# Minibinder design review: a DUF3783 protein

The target was a DUF3783 domain-containing protein from Veillonellaceae.

Target sequence: MAQKTVLAINFTKERLQQLKPLAVLVKAPVRPVGEEEKERTIGQVMGLSPQEIAAIENLKPTAAEVAEEQKETAGDSIVIEEPVTQEAIVLCGFENKDVHTLLDAIRGSRLKSVPLKAMLTPHNISWTVQYMLTELAKEYAYFRQKR

Starting binder: QKEDREKFIKALFIIIRLARKGNKERARLVIRLAKFAIYERAAEKKGKGKRRYFLRYLFLNRQ

Predicted starting complex, target first:
């Protein structure tokens, strides 16, 4: 059994009460993440050692591919004010079928309004919670503006 | 690229060693992440697109 977890960032108690039943459908506990953990990396929040985090980071594609994916925001028009208060969900350790099940449940619930959603990947495992929120907010704002 | 594949394989061996020494739940998470990376690289060789969304923003594009 894989360690599946739903990280719930910037959720109120009431919104957590709506999320937890949906997460039961995929047998994933919900772990709230608050202000006190905003400077921890996602890997640290998940309880991984520094050695585990470093090894996972080395699964990323070459630096050239990573830089190409990430270079578009320097000097760009989208400025995200901190702190990011938007709700975010990070899916950790999920298989594709469970991802689709949970996303469908969210879309049919009051949680369809949650703007920021991501999976834990080798790309973002060493990002801090705050950095992840900022990057997700930039992309969310970008797609809303470019439409 | 040969250098990138060698780095990837070396990382997999390290992950396997760490998974054998870590607690069971952490081992499962790191192995799941490794499987994700293997899948991503296989999909990259055969196609495009979806791998970037799995890496970062899978859910933003599923309106």
């Amino acid at each position: 059994m894989a360690q599946k977890t739903v990280l719930a960032i910037n959720f109120t108690k009431e919104r957590l009460q709506q999320l937890k039943p949906l997460a039961v459908l995929v047998k994933a506990p919900v772990r709230p993440v608050g202000e006190e953990e905003k400077e921890r990396t996602i890997g640290q929040v998940m309880g991984l050692s520094p050695q585990e985090i470093a090894a996972i980071e080395n699964l990323k594609p070459t630096a050239a591919e990573v830089a190409e994916e990430q270079k578009e925001t320097a000097g760009d028009s989208i400025v995200i004010e901190e702190p990011v208060t938007q709700e975010a969900i990070v899916l950790c350790g999920f298989e594709n079928k469970d991802v689709h099940t949970l996303l469908d449940a969210i879309r049919g619930s009051r949680l369809k309004s949650v703007p920021l959603k991501a999976m834990l990947t080798p790309h973002n495992i060493s990002w801090t919670v705050q950095y992840m929120l900022t990057e997700l907010a930039k992309e969310y704002a970008y797609f809303r503006q470019k439409r | 690229q040969k250098e990138d594949r060698e780095k990837f394989i070396k990382a997999l061996f390290i992950i396997i060693r760490l998974a054998r020494k870590g607690n069971k739940e952490r081992a499962r998470l790191v192995i799941r992440l490794a499987k994700f990376a293997i899948y991503e690289r296989a999909a990259e060789k055969k196609g495009k697109g979806k791998r970037r969304y799995f890496l970062r923003y899978l859910f933003l594009n599923r309106q």

All structures and effects on binding described here were computed, not measured.

## V30R/R52H

Val30, in binder helix 2, lay against target Glu52 and Ile56; Arg52, in helix 3, had no stable contact. After V30R/R52H, the binder was predicted to hold the target far more loosely than the starting design, which remained the baseline. The variant could not be placed reliably. A long, charged arginine may fit poorly beside target Ile56, though neither substitution was tested alone.

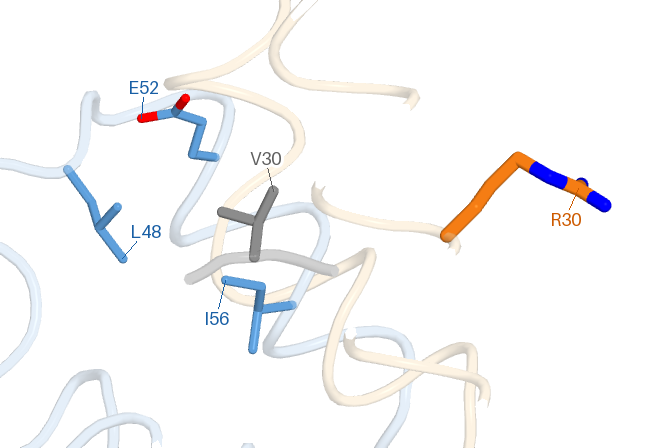
V30R overlaid on the earlier pose near target Leu48, Glu52 and Ile56, with the old side chain gray, the new one orange and target residues blue. These views use one predicted model apiece and draw its polar contacts as dashes; only those that persist from model to model count as bonds in the text.

## V30L/F36I

Binder Val30 was changed again, alongside Phe36, which met target Met119, Thr121 and Pro122 from the same helix. The variant was a stronger predicted hit and became the baseline. Leu30 kept valine's partners, while Ile36 retained only Thr121 and Pro122. Leucine may fill the space beside target Ile56 better, but either substitution could account for the gain.

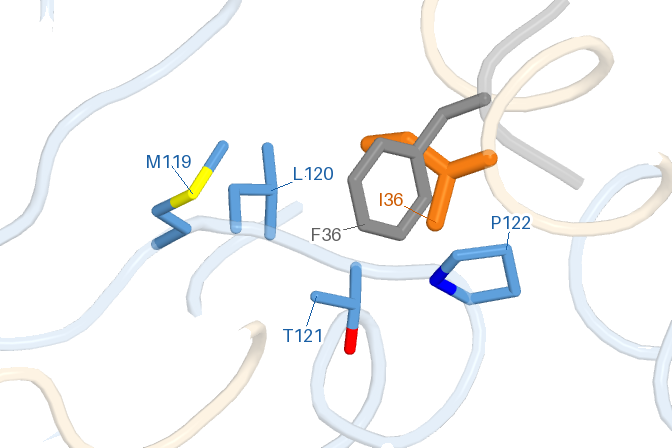
F36I beside target Met119, Leu120, Thr121 and Pro122.

## E25P/L60K/R62F

Glu25, in binder helix 2, touched target Gln3. In helix 4, Leu60 occupied a largely hydrophobic target patch (Leu91, Leu103, Lys117, Ala118, Met119), and Arg62 grazed target Phe143. After these substitutions, the binder was expected to bind tighter, and all three were kept.

In a shifted pose, Pro25 still met Gln3, Lys60 had no lasting partner, and Phe62 rested on target Lys117 while its backbone hydrogen-bonded to target Arg107. The new arrangement apparently outweighed the loss of leucine's packing.

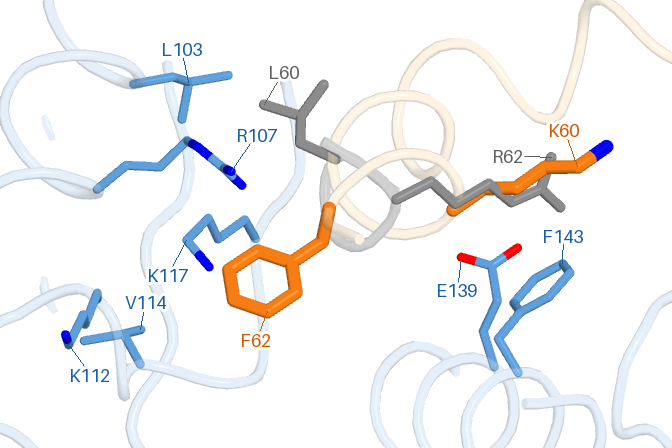
R62F and L60K with target Leu103, Arg107, Lys117 and Phe143.

## L18N/L55I

Leu18, in binder helix 1, contacted target Glu52, and Leu55, in helix 3, brushed target Lys117. With L18N/L55I, the modelled binder held the target far less firmly, so the baseline stood. Asn18 hydrogen-bonded to Glu52, and Ile55 skimmed target Phe143. The pose moved and binder Leu58 left target Leu103, suggesting that the new polar bond could not repay lost hydrophobic packing.

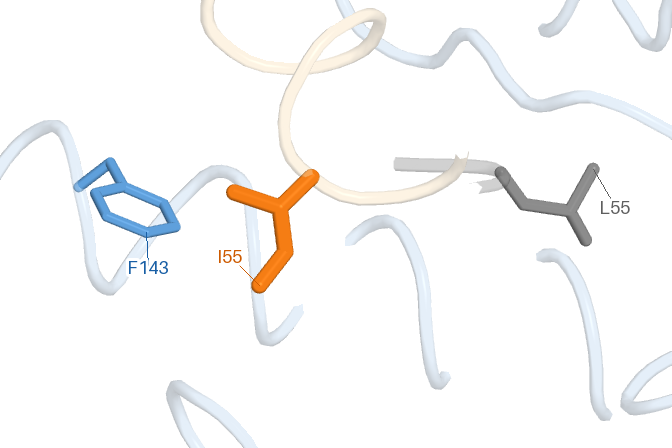
L55I near target Phe143, with the old binder overlaid on the new pose.

## R26K/G49P/R56G

Arg26, in binder helix 2, touched target Ala2, bonded to the Gly47 backbone and formed a salt bridge with Glu52. In the binder's loops, Gly49 had no stable partner and Arg56 grazed target Glu139. With these substitutions in place, predicted binding was about the same, and they were not adopted. Lys26 preserved both polar interactions and reached target Leu48; Pro49 and Gly56 made no lasting contact. As the pose shifted, gains along helix 2 may have offset losses along helix 1.

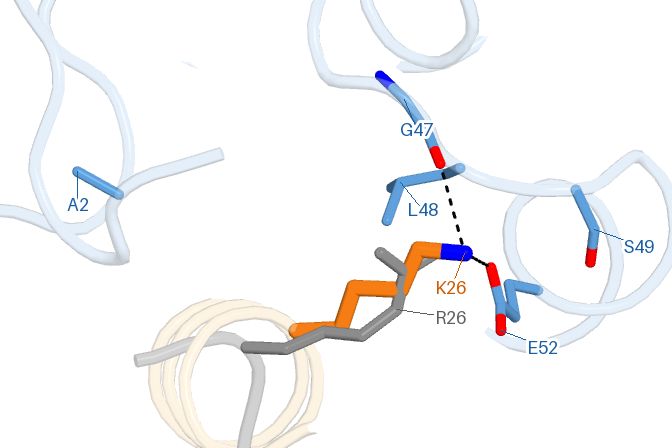
R26K among target Ala2, Gly47, Leu48 and Glu52.

## F8M/A11V/R52A

In binder helix 1, Phe8 and Ala11 both met target Leu59, and Ala11 also met Asn58; binder Arg52 remained unengaged. The variant was predicted to hold on about as tightly as the baseline, which was retained. Met8 kept Leu59, and Val11 reached target Ala55, Ile56 and Leu59. Binder Leu12 and Ile15 lost contacts, so packing seems to have been merely redistributed.

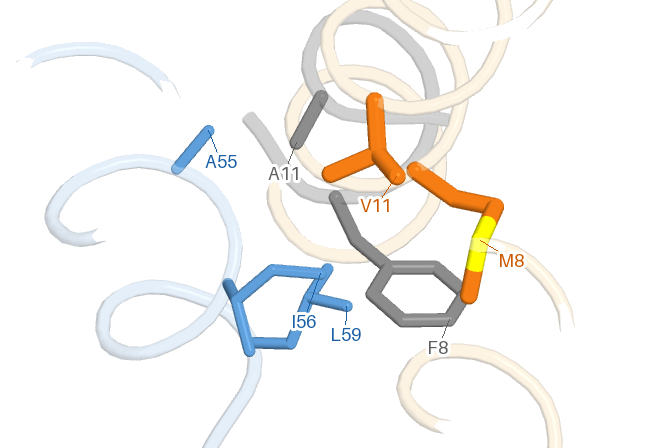
A11V and F8M near target Ala55, Ile56 and Leu59, with the old binder overlaid on the new pose.

## K7G/L33E/F59M

Binder Lys7 touched target Asn58, Leu33 in helix 2 sat among target Ile56, Leu120 and Thr121, and Phe59 skimmed target Pro115, Lys117 and Tyr140. This variant was a far weaker predicted hit and was discarded. No reliable pose emerged. Burying glutamate among nonpolar side chains is a plausible cause, although Gly7 could also have destabilized helix 1.

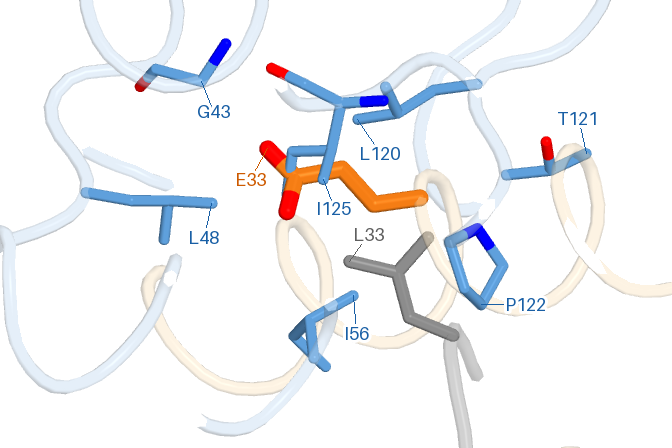
L33E overlaid on the earlier pose among target Leu48, Ile56, Leu120 and Thr121.

## D4E/K7H/R41K

Binder Asp4 and Lys7 met target Thr62 and Asn58, respectively, while Arg41 in helix 2 hydrogen-bonded to the target backbone at Leu59 and Lys60. With these substitutions, the computed hold was less firm, and the baseline stayed. Glu4 bonded to Thr62 but approached target Glu65, His7 bonded to the Asn58 backbone, and Lys41 made only glancing contacts. Repulsion between the glutamates and the loss of arginine's bonds probably outweighed the gains.

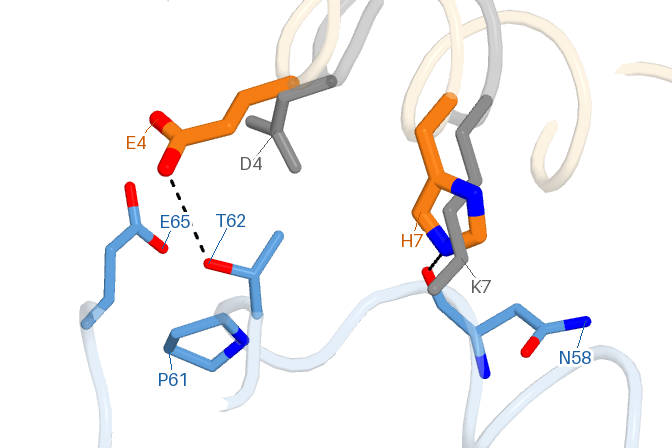
D4E and K7H beside target Asn58, Pro61, Thr62 and Glu65.

## L55R/R56G

Binder Leu55 and Arg56, where helix 3 gives way to a loop, only brushed target Lys117 and Glu139, respectively. After L55R/R56G, the binder was predicted to bind tighter and became the baseline.

The pose shifted, and the backbones of binder Phe54, Arg55 and Gly56 hydrogen-bonded to target Thr121, Asn124 and Met119, respectively. Glycine may have let the main chain approach closely. However, R56G had brought no net gain alongside R26K/G49P, so any benefit seems to depend on context.

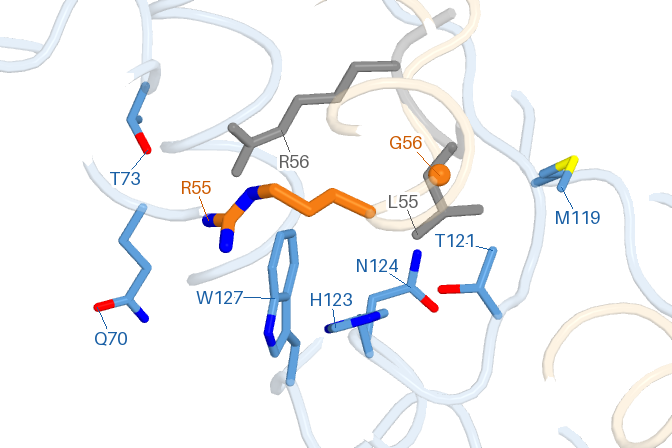
L55R and R56G near target Met119, Thr121, Asn124 and Trp127, with the old binder overlaid on the new pose.

## L29F/Y53K/R55K

Leu29, in binder helix 2, touched target Ala2 and Gln3. In helix 3, Tyr53 bonded to target Asn96 and lay against Met119, while Arg55's backbone bonded to target Asn124. With the substitutions in place, predicted binding was worse, and none was kept.

Phe29 spread across target residues including Met46, Leu48 and Leu120. Lys53 moved to target Glu69, and Lys55 paired with target Asp76 and Glu135. These contacts apparently did not replace tyrosine's interactions and a lost salt bridge between binder Arg32 and target Glu95.

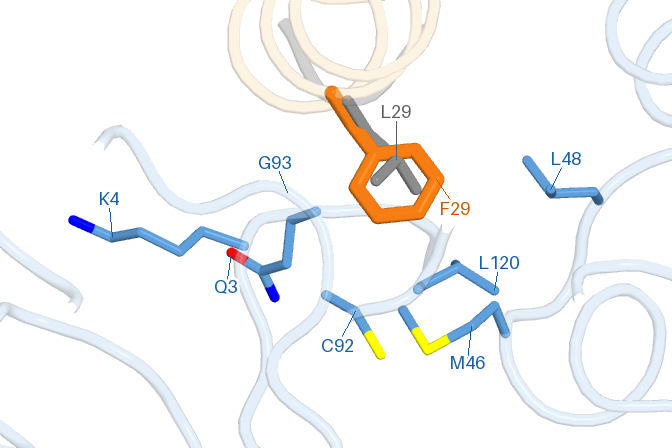
L29F among target Gln3, Met46, Leu48, Cys92 and Leu120.

## L18N/L29V/N61F

Binder Leu18 met target Glu52, Leu29 met target Ala2 and Gln3, and Asn61 in helix 4 met target Phe143. The variant was modelled as holding on more loosely than the baseline and was set aside. Asn18 again bonded to Glu52, but Val29 scarcely reached the target and Phe61 had no stable partner. Valine may be too short here, though L18N had also appeared in an earlier weakened variant.

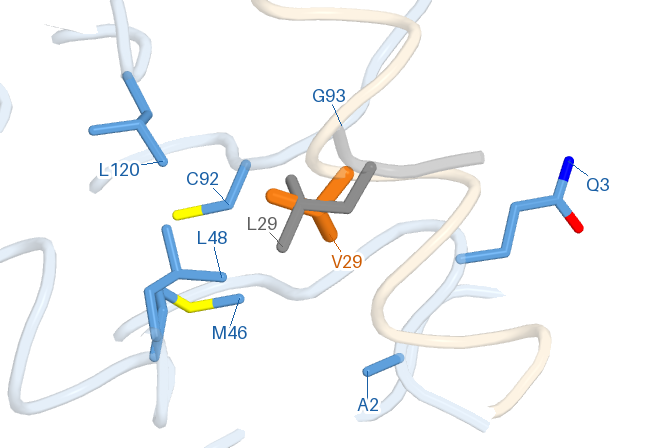
L29V near target Ala2, Gln3, Met46 and Leu120.

## R52F/L58W/N61V

Binder Arg52 now formed a salt bridge with target Glu139 and, like Asn61, touched target Phe143. Leu58, in helix 4, nestled among target Leu91, Val99, Lys117, Ala118 and Met119, bonding backbone to backbone with Lys117. The variant was a weaker predicted hit, leaving the baseline unchanged.

In a shifted pose, Phe52 and Val61 were disengaged, and Trp58 met target Asn96, Val99 and Met119 without the backbone bond. Tryptophan may be too bulky for leucine's site, and the missing salt bridge probably added to the cost.

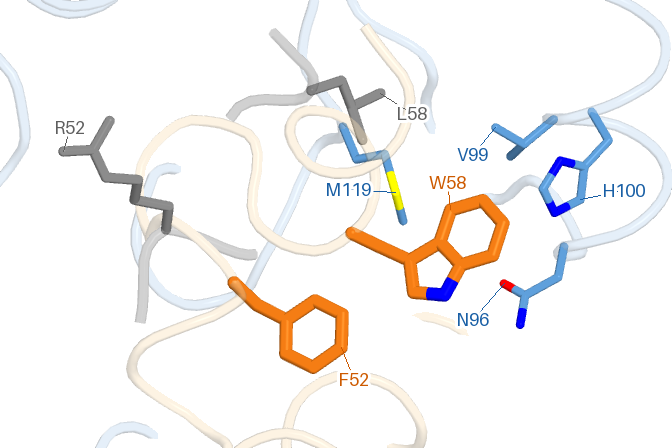
L58W and R52F with target Asn96, Val99, His100 and Met119, the old binder overlaid on the new pose.

## L12M/I36K/R55E

Binder Leu12 and Ile36 touched target Leu59 and Pro122, respectively, and Arg55's backbone bonded to target Asn124. After these substitutions, the binder was expected to bind far more loosely and was dropped. Met12 and Lys36 kept those partners, but Glu55 lost the bond, and the shifted pose broke binder Arg32's bonds to target Phe94 and Asn96. Acidic target residues such as Glu135 may have repelled Glu55.

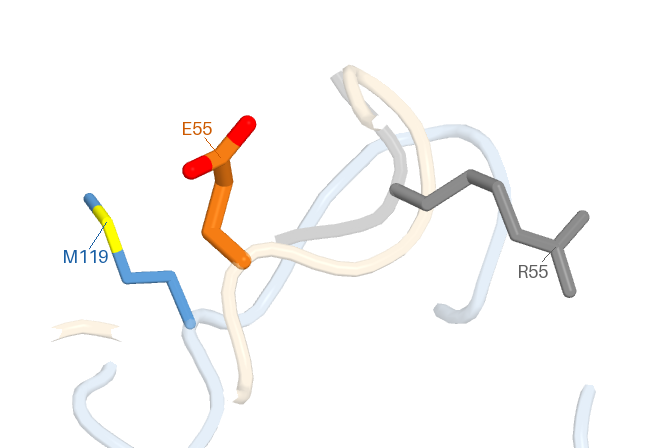
R55E near target Met119, with the old binder overlaid on the new pose.

## R26K/G49P/Y57S

Binder Arg26 engaged target Ala2, Gly47 and Glu52, Gly49 remained free, and loop residue Tyr57 lay against target Glu135, Leu136 and Glu139. With these substitutions, the modelled binder held the target more firmly and became the baseline.

Lys26 kept the Gly47 and Glu52 interactions and, with binder Leu29 and Leu30, closed around target Leu48. Ser57 hydrogen-bonded to Glu139, while Pro49 stayed unengaged. Because R26K/G49P had earlier been part of a neutral variant, serine may have made the difference, but the backgrounds differed.

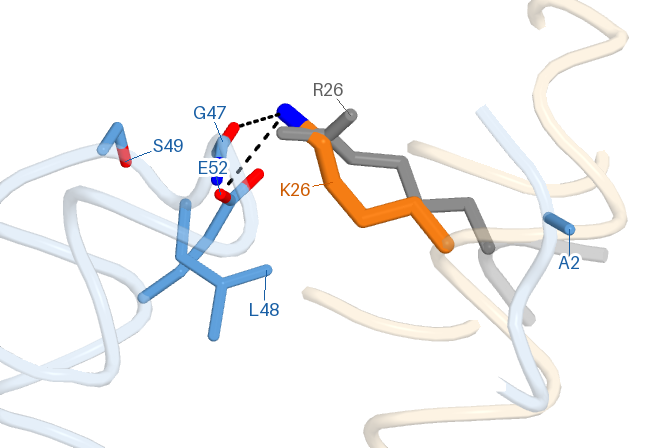
R26K beside target Gly47, Leu48, Ser49 and Glu52.

## R55V/F62Y

Besides its backbone bond, binder Arg55 now lay on target Trp127 and paired with Glu135; binder Phe62 touched target Leu103. With R55V/F62Y in place, computed binding was worse, and the baseline was kept. The pose moved, taking Val55 to target Lys117 and Ala118 and Tyr62 to target Met119. Binder Arg52 also lost its salt bridge, suggesting that helix 3 had lost its electrostatic anchoring.

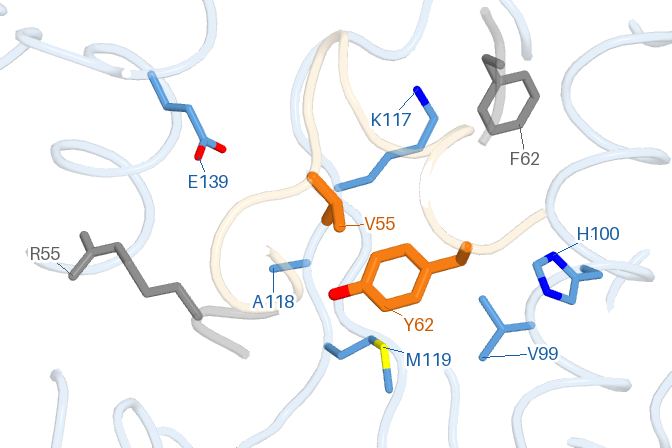
R55V and F62Y near target Lys117, Ala118 and Met119, with the old binder overlaid on the new pose.

## K7R/F8Q/R32Q

Binder Lys7 and Phe8 touched target Asn58 and Leu59, respectively. Arg32, in helix 2, formed a salt bridge with target Glu95 and hydrogen bonds with Asn96 and the Phe94 backbone. The variant was predicted to hold on far more loosely and was not adopted.

Arg7 paired with target Glu65 and Gln8 bonded to the Leu59 backbone. Gln32 kept its packing and the Phe94 bond but lost the other two polar links. Neutral glutamine probably could not replace arginine's network, though Phe8's nonpolar surface may also have mattered.

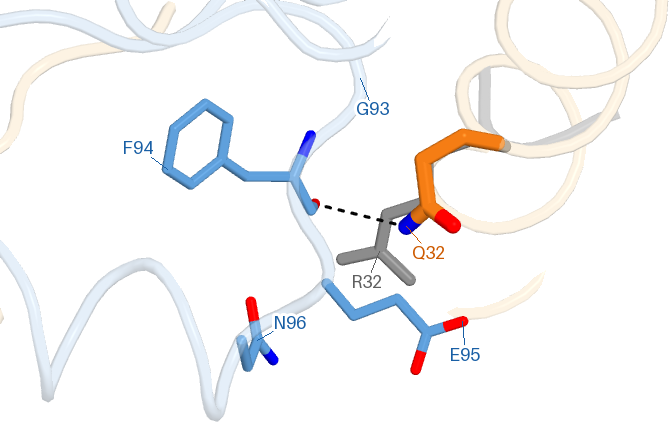
R32Q against target Gly93, Phe94, Glu95 and Asn96.

## R41Q/N61E

Binder Arg41 bonded to the backbone of target Leu59, while Asn61 no longer had a stable partner. After R41Q/N61E, the binder was expected to bind far more loosely, so the baseline stood. Gln41 disengaged, and Glu61's backbone bonded to target Arg107. As with Lys41, the replacement may have lacked arginine's reach and bonding geometry, although the contacts do not fully explain so large a drop.

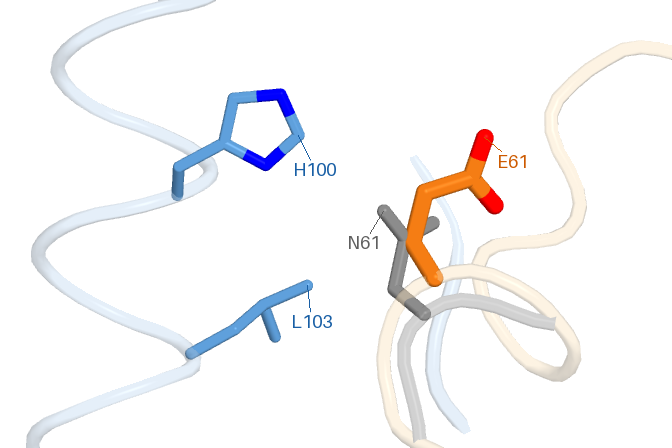
N61E near target His100 and Leu103.

## The resulting design

The best design carried E25P/R26K/V30L/F36I/G49P/L55R/R56G/Y57S/L60K/R62F and was predicted to bind far better than the starting binder.

Final sequence: QKEDREKFIKALFIIIRLARKGNKPKARLLIRLAKIAIYERAAEKKGKPKRRYFRGSLFKNFQ

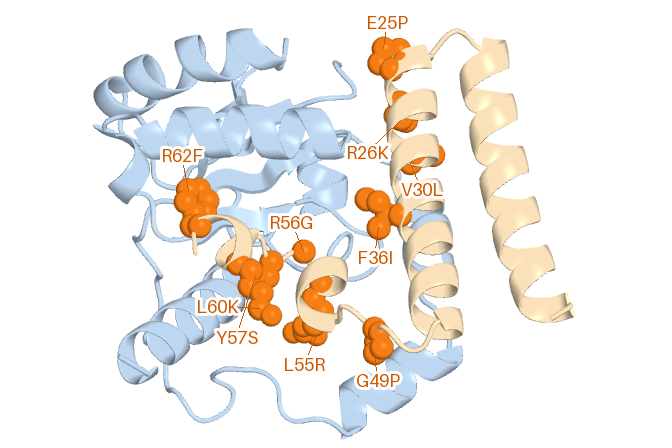
The final complex, with the target pale blue, the binder pale orange and side chains that differ from the start as orange spheres.

## What this target wants

Substitutions always came in groups, so individual preferences are inferences. Along binder helix 2, the predictions favored aliphatic side chains at 29, 30, 33 and 36, covering target Met46, Leu48, Ile56, Leu120 and Pro122. Basic residues flanked them: lysine or arginine at 26 for target Glu52, arginine at 32 for target Glu95, and arginine at 41 for the target's Leu59 backbone. Helix 1 tolerated modest nonpolar exchanges at 8 and 11.

Farther along the binder, the predictions favored arginines at 52 and 55 facing target Glu139 and Glu135, tyrosine at 53 for target Asn96 and Met119, small residues at 56 and 57, and leucine at 58 in the target's Leu91 patch.

They disfavored variants that put charge at binder positions 30, 33 or 36, asparagine at 18 or tryptophan at 58, or that replaced the arginines at 32, 41 or 55. New hydrogen bonds or salt bridges often failed to compensate for disturbing these anchors.